Fitting a minibinder to an archaeal tetraphosphatase

How can a small helical protein grip a surface where tyrosine rings lie among acidic and basic side chains? Rings offer nonpolar contact, while charged groups are costly to bury without a partner. This is the problem posed by the target, an archaeal bis(5'-nucleosyl)-tetraphosphatase (asymmetrical).

Target sequence: MVDERSAGAVVFIMSSNGSGKPEYLLLHYTAGHWDFPKGNIEAGETEKEAAAREIREETGIADVEFVEGFRQIISYRYRKARRLVNKEVVLFLARTKTRDVTISHEHIGFAWKDYDEAMKQLTYKNAKSLLEAAAQFMMKKEKQQAA

Starting binder, 65 residues: QSLASNLSPDELERRFSEAAGQMDAAAFIKQLRRFMERFGDELRPRFEEILEDNFGAEAVRRFRQ

Predicted starting complex, target first:
């Protein structure tokens, strides 16, 4: 059995109009799906080092700040050459102030979308569940800070 | 059709194999057809292998229609 591990993040930026609403970065992958930035964890990297590197490589964004306490795992299986591959993707929550994106060769587009529009655009059910968890986490954190 | 030059066939095959693990056969066939409409059909034999591996011969027959 071959296991693969990737890391990435739900990357968000606060709205430029000062509303306080986050917008989420979605990438349009060449294979046709919309998902968050992520990629394989390389030897010697922590999960956060891999996530930051993949975000920089795929989007040009280098100023991410990881939100403390958010770490989620998406798992799925697929077959290649009749071999079953168990894949895990570790996803963090990352704030940026950089709206400008330079997509990599793996992508055909990007978009900044609010929660509702991102939920419509995301291709996979597990990515939608991750976005819901990220949004709930941010709401919980805002409530704790306001108290 | 410039994206065919941006990723190798092997890299695209890996990406599509991963996608097959995250959606049902009907959705995956739609994604393959949209890709071929946009970028050409050079990967069709590899798509058929991925379909057979992940969804079986019936999915391949549906795709060939």
């Amino acid at each position: 059995m071959v296991d693969e591990r990737s890391a990435g993040a739900v990357v968000f930026i606060m709205s430029s109009n000062g509303s306080g609403k986050p917008e989420y970065l979605l990438l349009h992958y060449t294979a046709g799906h919309w998902d968050f930035p992520k990629g394989n964890i390389e030897a010697g990297e922590t999960e956060k080092e891999a996530a930051a590197r993949e975000i920089r490589e795929e989007t040009g964004i280098a100023d991410v700040e990881f939100v403390e306490g958010f770490r989620q795992i998406i798992s799925y299986r697929y077959r290649k050459a009749r071999r079953l591959v168990n894949k895990e993707v570790v996803l963090f929550l990352a704030r940026t102030k950089t709206r400008d994106v330079t997509i990599s060769h793996e992508h055909i587009g990007f978009a900044w979308k609010d929660y509702d529009e991102a939920m419509k655009q995301l291709t996979y059910k597990n990515a939608k569940s991750l976005l819901e968890a990220a949004a709930q986490f941010m709401m919980k954190k805002e409530k704790q800070q306001a108290a | 059709q410039s994206l065919a030059s941006n990723l190798s066939p092997d890299e695209l095959e890996r990406r599509f194999s991963e996608a097959a693990g995250q959606m049902d056969a009907a959705a995956f066939i739609k994604q393959l057809r949209r890709f071929m409409e946009r970028f050409g059909d050079e990967l069709r034999p590899r798509f058929e292998e991925i379909l057979e591996d992940n969804f079986g011969a019936e999915a391949v027959r549906r795709f060939r229609q």

Structures and outcomes alike are computed, not measured, with each verdict resting on the score of a predicted interface. Every step mutates the binder and is compared with the baseline, the best design so far. Residues belong to the binder unless marked as the target's.

Step 1. Glu11, in helix 1, has no steady contact with the target. What does the charge reversal p.Glu11Arg do?

Result: The design ranks higher and becomes the baseline. Arg11 forms a salt bridge with target Glu106, so the gain probably comes from offering that acid a complementary charge.

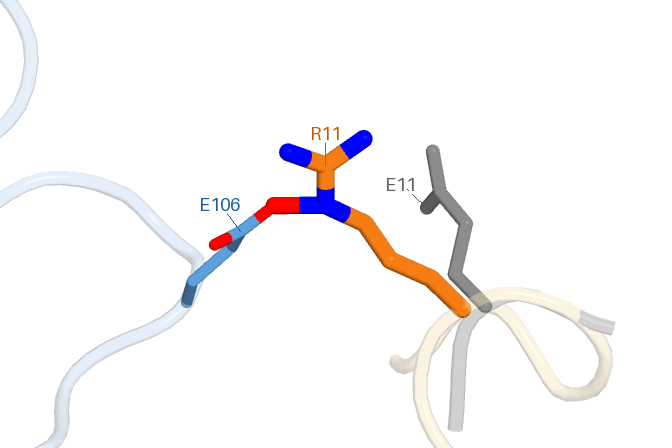
The site of p.Glu11Arg beside target Glu106, with the old side chain gray, the new one orange and target residues blue. Throughout, dashed lines are the polar contacts of just the one model drawn; a bond that most other predictions lack is treated as absent in the text.

Step 2. Ile50, in helix 3, makes no lasting target contact. Does shortening it with p.Ile50Val matter?

Result: The rank is about the same, and the baseline stays. Valine also sits clear of the target.

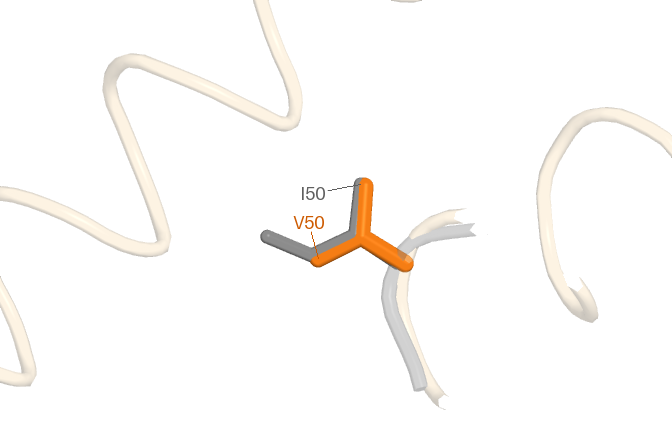
The site of p.Ile50Val, with no target residue close enough to draw.

Step 3. Loop residue Leu7 rests on target Thr30. In helix 3, Asp53 and Asn54 lie against target Arg82 and Arg79, respectively, and hydrogen-bond to their backbones. What follows from p.Leu7Ile, p.Asp53Gly and p.Asn54Asp together?

Result: The set is predicted to destabilize the complex greatly and is dropped. Ile7 touches target Glu106, while target Arg79 takes a hydrogen bond from the Gly53 backbone and a salt bridge from Asp54. Losing the hold on target Arg82 may outweigh these gains, although no mutation is isolated.

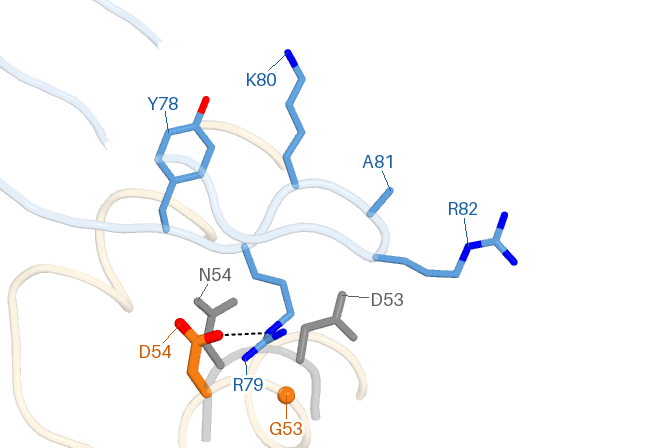
The sites of p.Asp53Gly and p.Asn54Asp near target Arg79, Ala81 and Arg82.

Step 4. Arg14, in helix 1, pairs with target Glu4 but lies near the like charge of target Lys87. How does the neutral p.Arg14Gln fare?

Result: It is superior by the score and is kept. Gln14 hydrogen-bonds to target Tyr78 and Lys80. These bonds and the relief of repulsion plausibly repay the lost salt bridge.

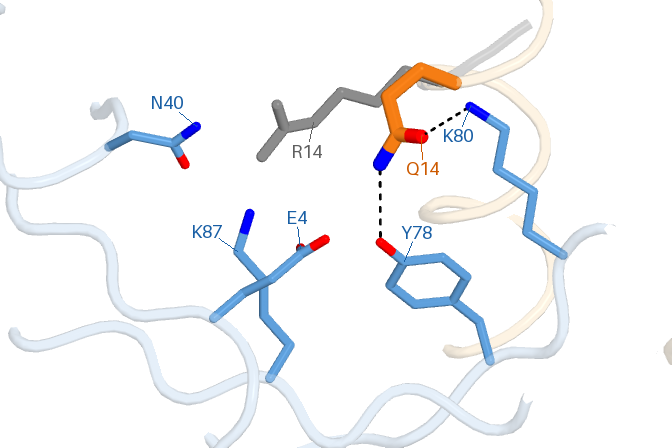
The site of p.Arg14Gln among target Glu4, Tyr78, Lys80 and Lys87.

Step 5. Arg38, in helix 2, only grazes target Ile108. What comes of p.Arg38Lys?

Result: The score hardly moves, so arginine stays. Lysine preserves the charge and the glancing contact, though Phe39 leaves target Thr30.

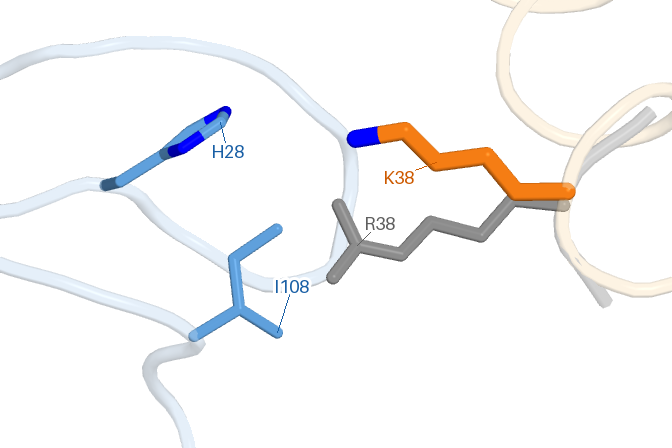
The site of p.Arg38Lys near target His28 and Ile108.

Step 6. Loop residue Asn6 has no steady partner, while Gln31 in helix 2 lies against target Ala31 and hydrogen-bonds to its backbone. What do p.Asn6Gly and p.Gln31Met do together?

Result: The pair is computed to be favorable and is carried forward. Gly6 brushes target His105, and Met31 rests on target Ala31 without the hydrogen bond. A nonpolar chain may suit alanine better, but either mutation could be responsible.

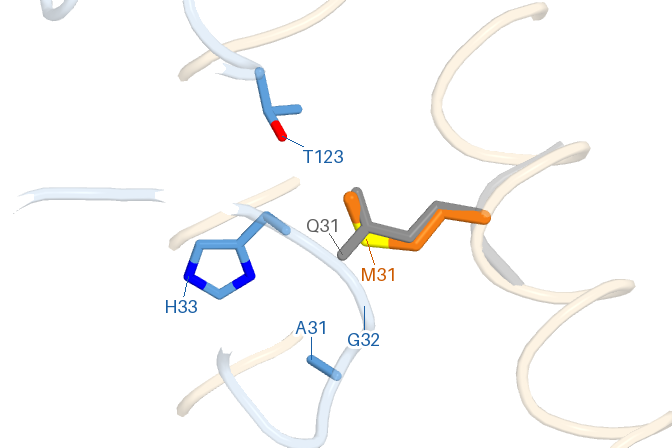
The site of p.Gln31Met near target Ala31, Gly32 and His33.

Step 7. Gly21, in helix 1, lightly touches target Tyr76, Arg77 and Tyr78. What happens with p.Gly21Tyr?

Result: The design ranks far lower and is discarded. No reliable binding arrangement is predicted. The helix probably passes too close to this target strand to admit a ring.

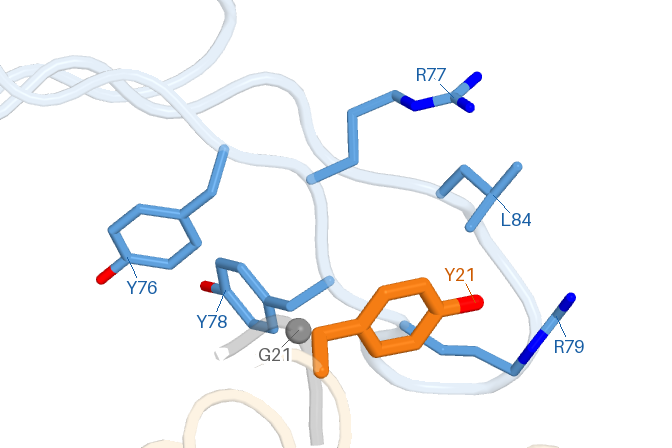
The site of p.Gly21Tyr beside target Tyr76, Arg77 and Tyr78.

Step 8. Pro9, early in helix 1, has no persistent target contact. What is the effect of p.Pro9Glu?

Result: The change is computed to be roughly neutral and is not kept. Glu9 finds no partner, although Leu12 now meets target Thr30.

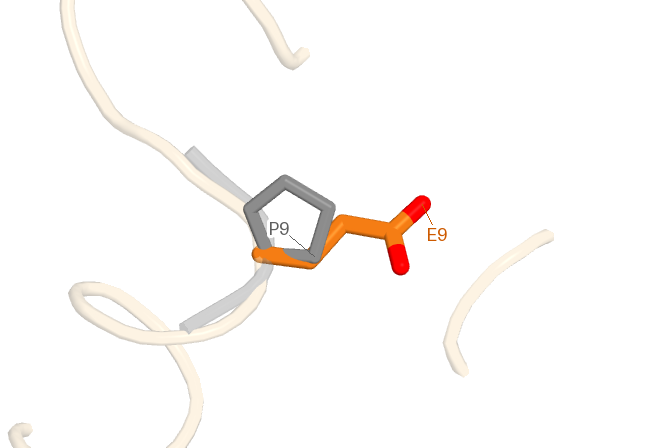
The site of p.Pro9Glu, with no target residue within drawing range.

Step 9. Arg15, in helix 1, forms a salt bridge with target Glu106. How does p.Arg15Met compare?

Result: It is predicted to stabilize the complex and joins the baseline. Met15 lies on target Thr30 and Ala31. Leu12 also reaches that threonine, and Glu18 gains contacts with target Tyr76 and Lys87. With Arg11 already serving target Glu106, nonpolar packing here is probably worth more than another positive charge.

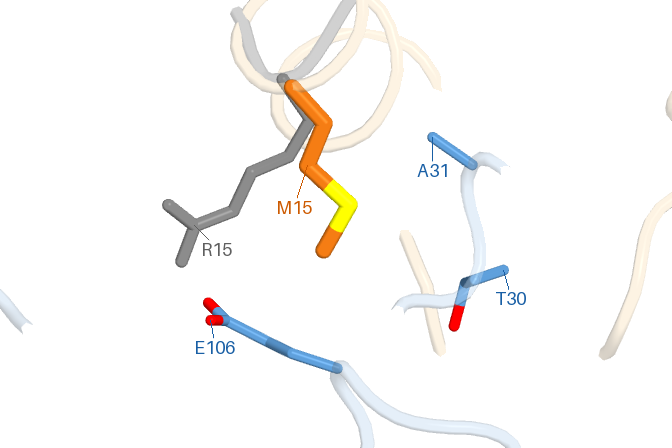
The site of p.Arg15Met with target Thr30, Ala31 and Glu106.

Step 10. Gln14 hydrogen-bonds to target Tyr78 and Lys80, and Phe35 in helix 2 leans on target Thr30. What do p.Gln14Tyr and p.Phe35Met bring?

Result: The pair is inferior by the score and is set aside. Tyr14 hydrogen-bonds to target Glu4 and Lys87 and lies against target Glu4 and Lys80, while Met35 shifts to target Ala31 and Gly32. Giving up the original contacts may cost more than these return, but the two effects cannot be separated.

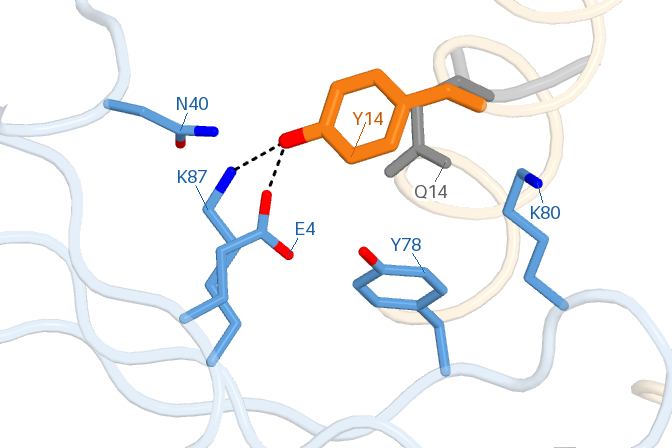
The site of p.Gln14Tyr among target Glu4, Tyr78, Lys80 and Lys87.

Step 11. Arg11 pairs with target Glu106, and Asn54 holds target Arg79. Glu18, in helix 1, bridges to target Lys87, hydrogen-bonds to target Tyr76 and touches target Tyr78, with the like-charged target Glu4 nearby. What follows from p.Arg11Asn, p.Glu18Arg and p.Asn54Asp?

Result: The combination ranks lower, leaving the baseline intact. Asn11 has no steady partner. Arg18 pairs with target Glu4 but faces the positive charge of target Lys87. Asp54 keeps the contacts of asparagine, while Asp53 lets go of target Ala81 and Arg82. Any of these losses could contribute.

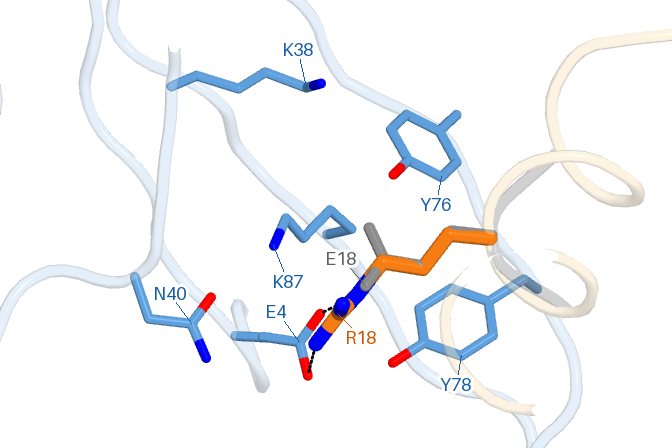
The site of p.Glu18Arg among target Glu4, Lys38, Tyr76, Tyr78 and Lys87.

Step 12. Glu18 again sits between target Tyr76, Tyr78 and Lys87, close to target Glu4. What does p.Glu18Tyr do alone?

Result: It is computed to be strongly unfavorable and is dropped. The binder can no longer be placed with confidence. Taken with the arginine variant, this suggests that the position needs negative charge, has limited room, or both.

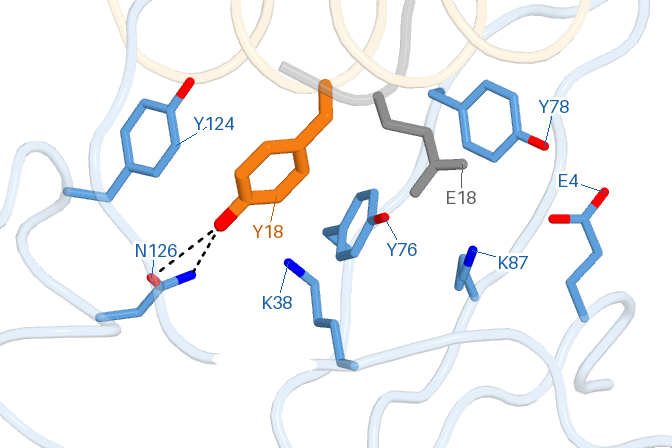
The site of p.Glu18Tyr near target Lys38, Tyr76, Tyr78 and Lys87.

Step 13. Gly21 skims target residues Tyr76 to Tyr78, and Phe35 contacts target Thr30. How do p.Gly21Leu and p.Phe35Ser fare?

Result: The design is far inferior by the score, its placement is uncertain, and it is discarded. Crowding at position 21 would fit the tyrosine result, though removing the Phe35 ring may also hurt.

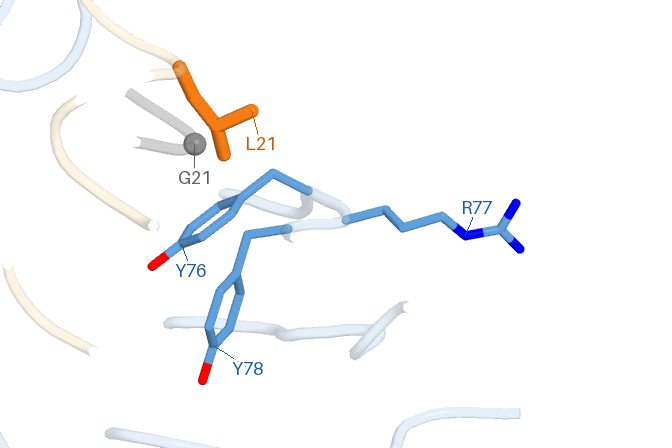
The site of p.Gly21Leu beside target Tyr76, Arg77 and Tyr78.

Step 14. Arg34, in helix 2, has no regular target partner. Does the reversal p.Arg34Asp register?

Result: The rank is essentially level, and the baseline stands. Aspartate is also unpartnered, so charge seems to matter little here.

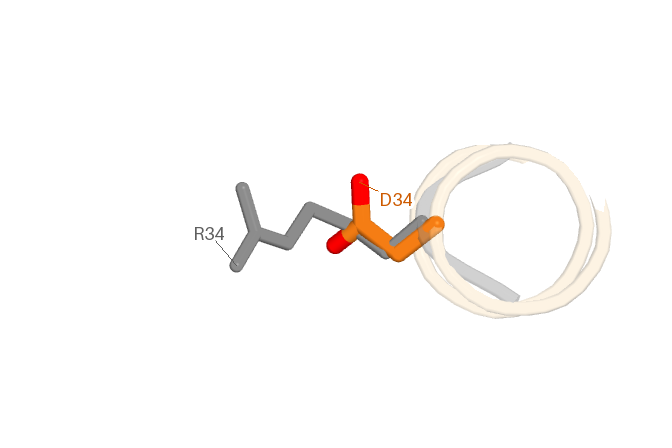
The site of p.Arg34Asp, with no target residue near enough to show.

Step 15. In the opening loop, Ala4 has no steady contact and Leu7 touches target Thr30, His105 and Glu106. Ser17, in helix 1, meets target Tyr78. What comes of p.Ala4Pro, p.Leu7Ile and p.Ser17Leu?

Result: The trio ranks higher and becomes the baseline. Pro4 lies on target Thr30, Ile7 retains target Glu106, and Leu17 spans target Tyr78 and Lys80. Glu18 gains a salt bridge to target Lys38, and Ala19 meets target Tyr124, while hydrogen bonds to target Tyr76 and Lys80 disappear. Added nonpolar contact is a plausible cause, but no single mutation can be credited.

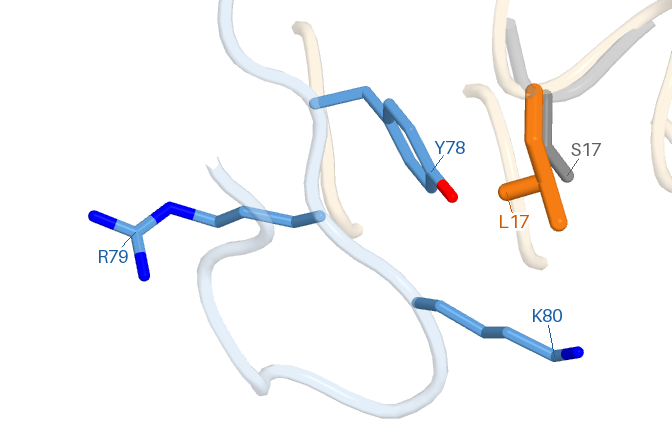
The site of p.Ser17Leu beside target Tyr78, Arg79 and Lys80.

Step 16. Leu43, in helix 3, has no sustained target contact. What does p.Leu43Met change?

Result: The designs are about equal by the score, so leucine remains. Methionine does not engage the target either.

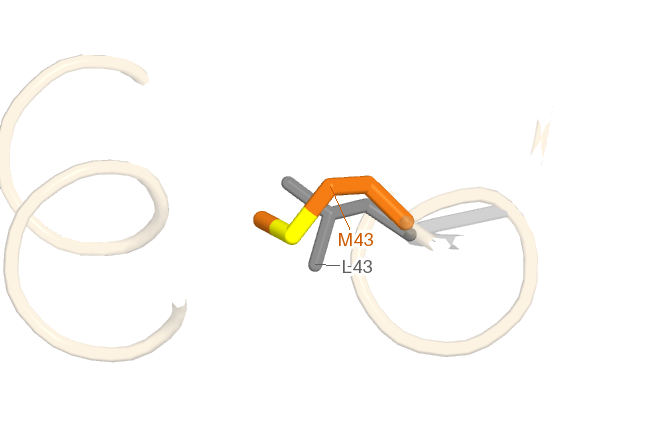
The site of p.Leu43Met, with no target residue close enough to appear.

Step 17. Ile7 rests against target Glu106 and Ala19 against target Tyr124. What is the effect of p.Ile7Asn with p.Ala19Leu?

Result: The pair is predicted to destabilize the complex and is not kept. Asn7 hydrogen-bonds to the backbone of target His105, and Leu19 meets target His33. Hydrogen bonds to target Tyr76 and Lys80 return, but they may not offset the packing lost at either mutated position.

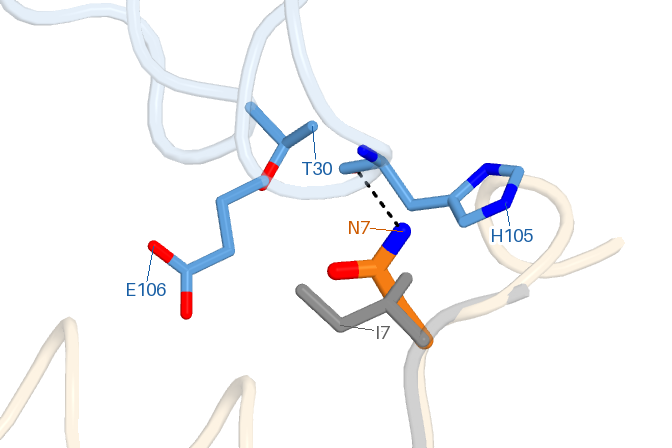
The site of p.Ile7Asn near target Thr30, His105 and Glu106.

The best design overall comes from step 15. It ranks far higher than the start and has a confidently predicted interface. It carries p.Ala4Pro, p.Asn6Gly, p.Leu7Ile, p.Glu11Arg, p.Arg14Gln, p.Arg15Met, p.Ser17Leu and p.Gln31Met.

Final binder: QSLPSGISPDRLEQMFLEAAGQMDAAAFIKMLRRFMERFGDELRPRFEEILEDNFGAEAVRRFRQ

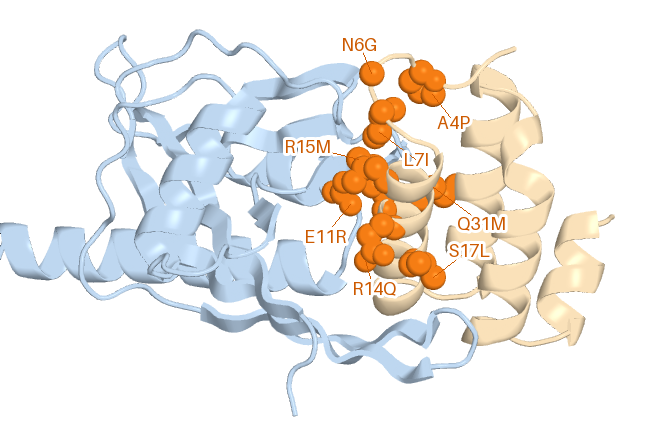
The whole final complex, with the target pale blue, the binder pale orange and side chains that differ from the start as orange spheres.

What, then, does this target want? The predictions favor an interface carried mainly by helix 1, with arginine at 11 for target Glu106, neutral glutamine at 14 for target Tyr78, glutamate at 18 for target Lys38 and Lys87, and glycine at 21 where the helix nears the target strand.

They also favor nonpolar cover for target Thr30 and Ala31. Met15 has the clearest support, and it is joined by Pro4, Leu12, Phe16, Met31, Phe35 and Phe39. Leu17 against target Tyr78, a small Ala19 against target Tyr124, and Asp53 and Asn54 along the backbone of the target's Arg79 to Arg82 stretch all belong to the preferred design, though none is tested alone.

The predictions argue against bulk at 21, replacing the acid at 18, and arginine at 14 or 15, where even a salt bridge loses to a well-placed neutral side chain. The substitutions tried at 9, 34, 38, 43 and 50, on the fringe of the interface or beyond it, make little computed difference.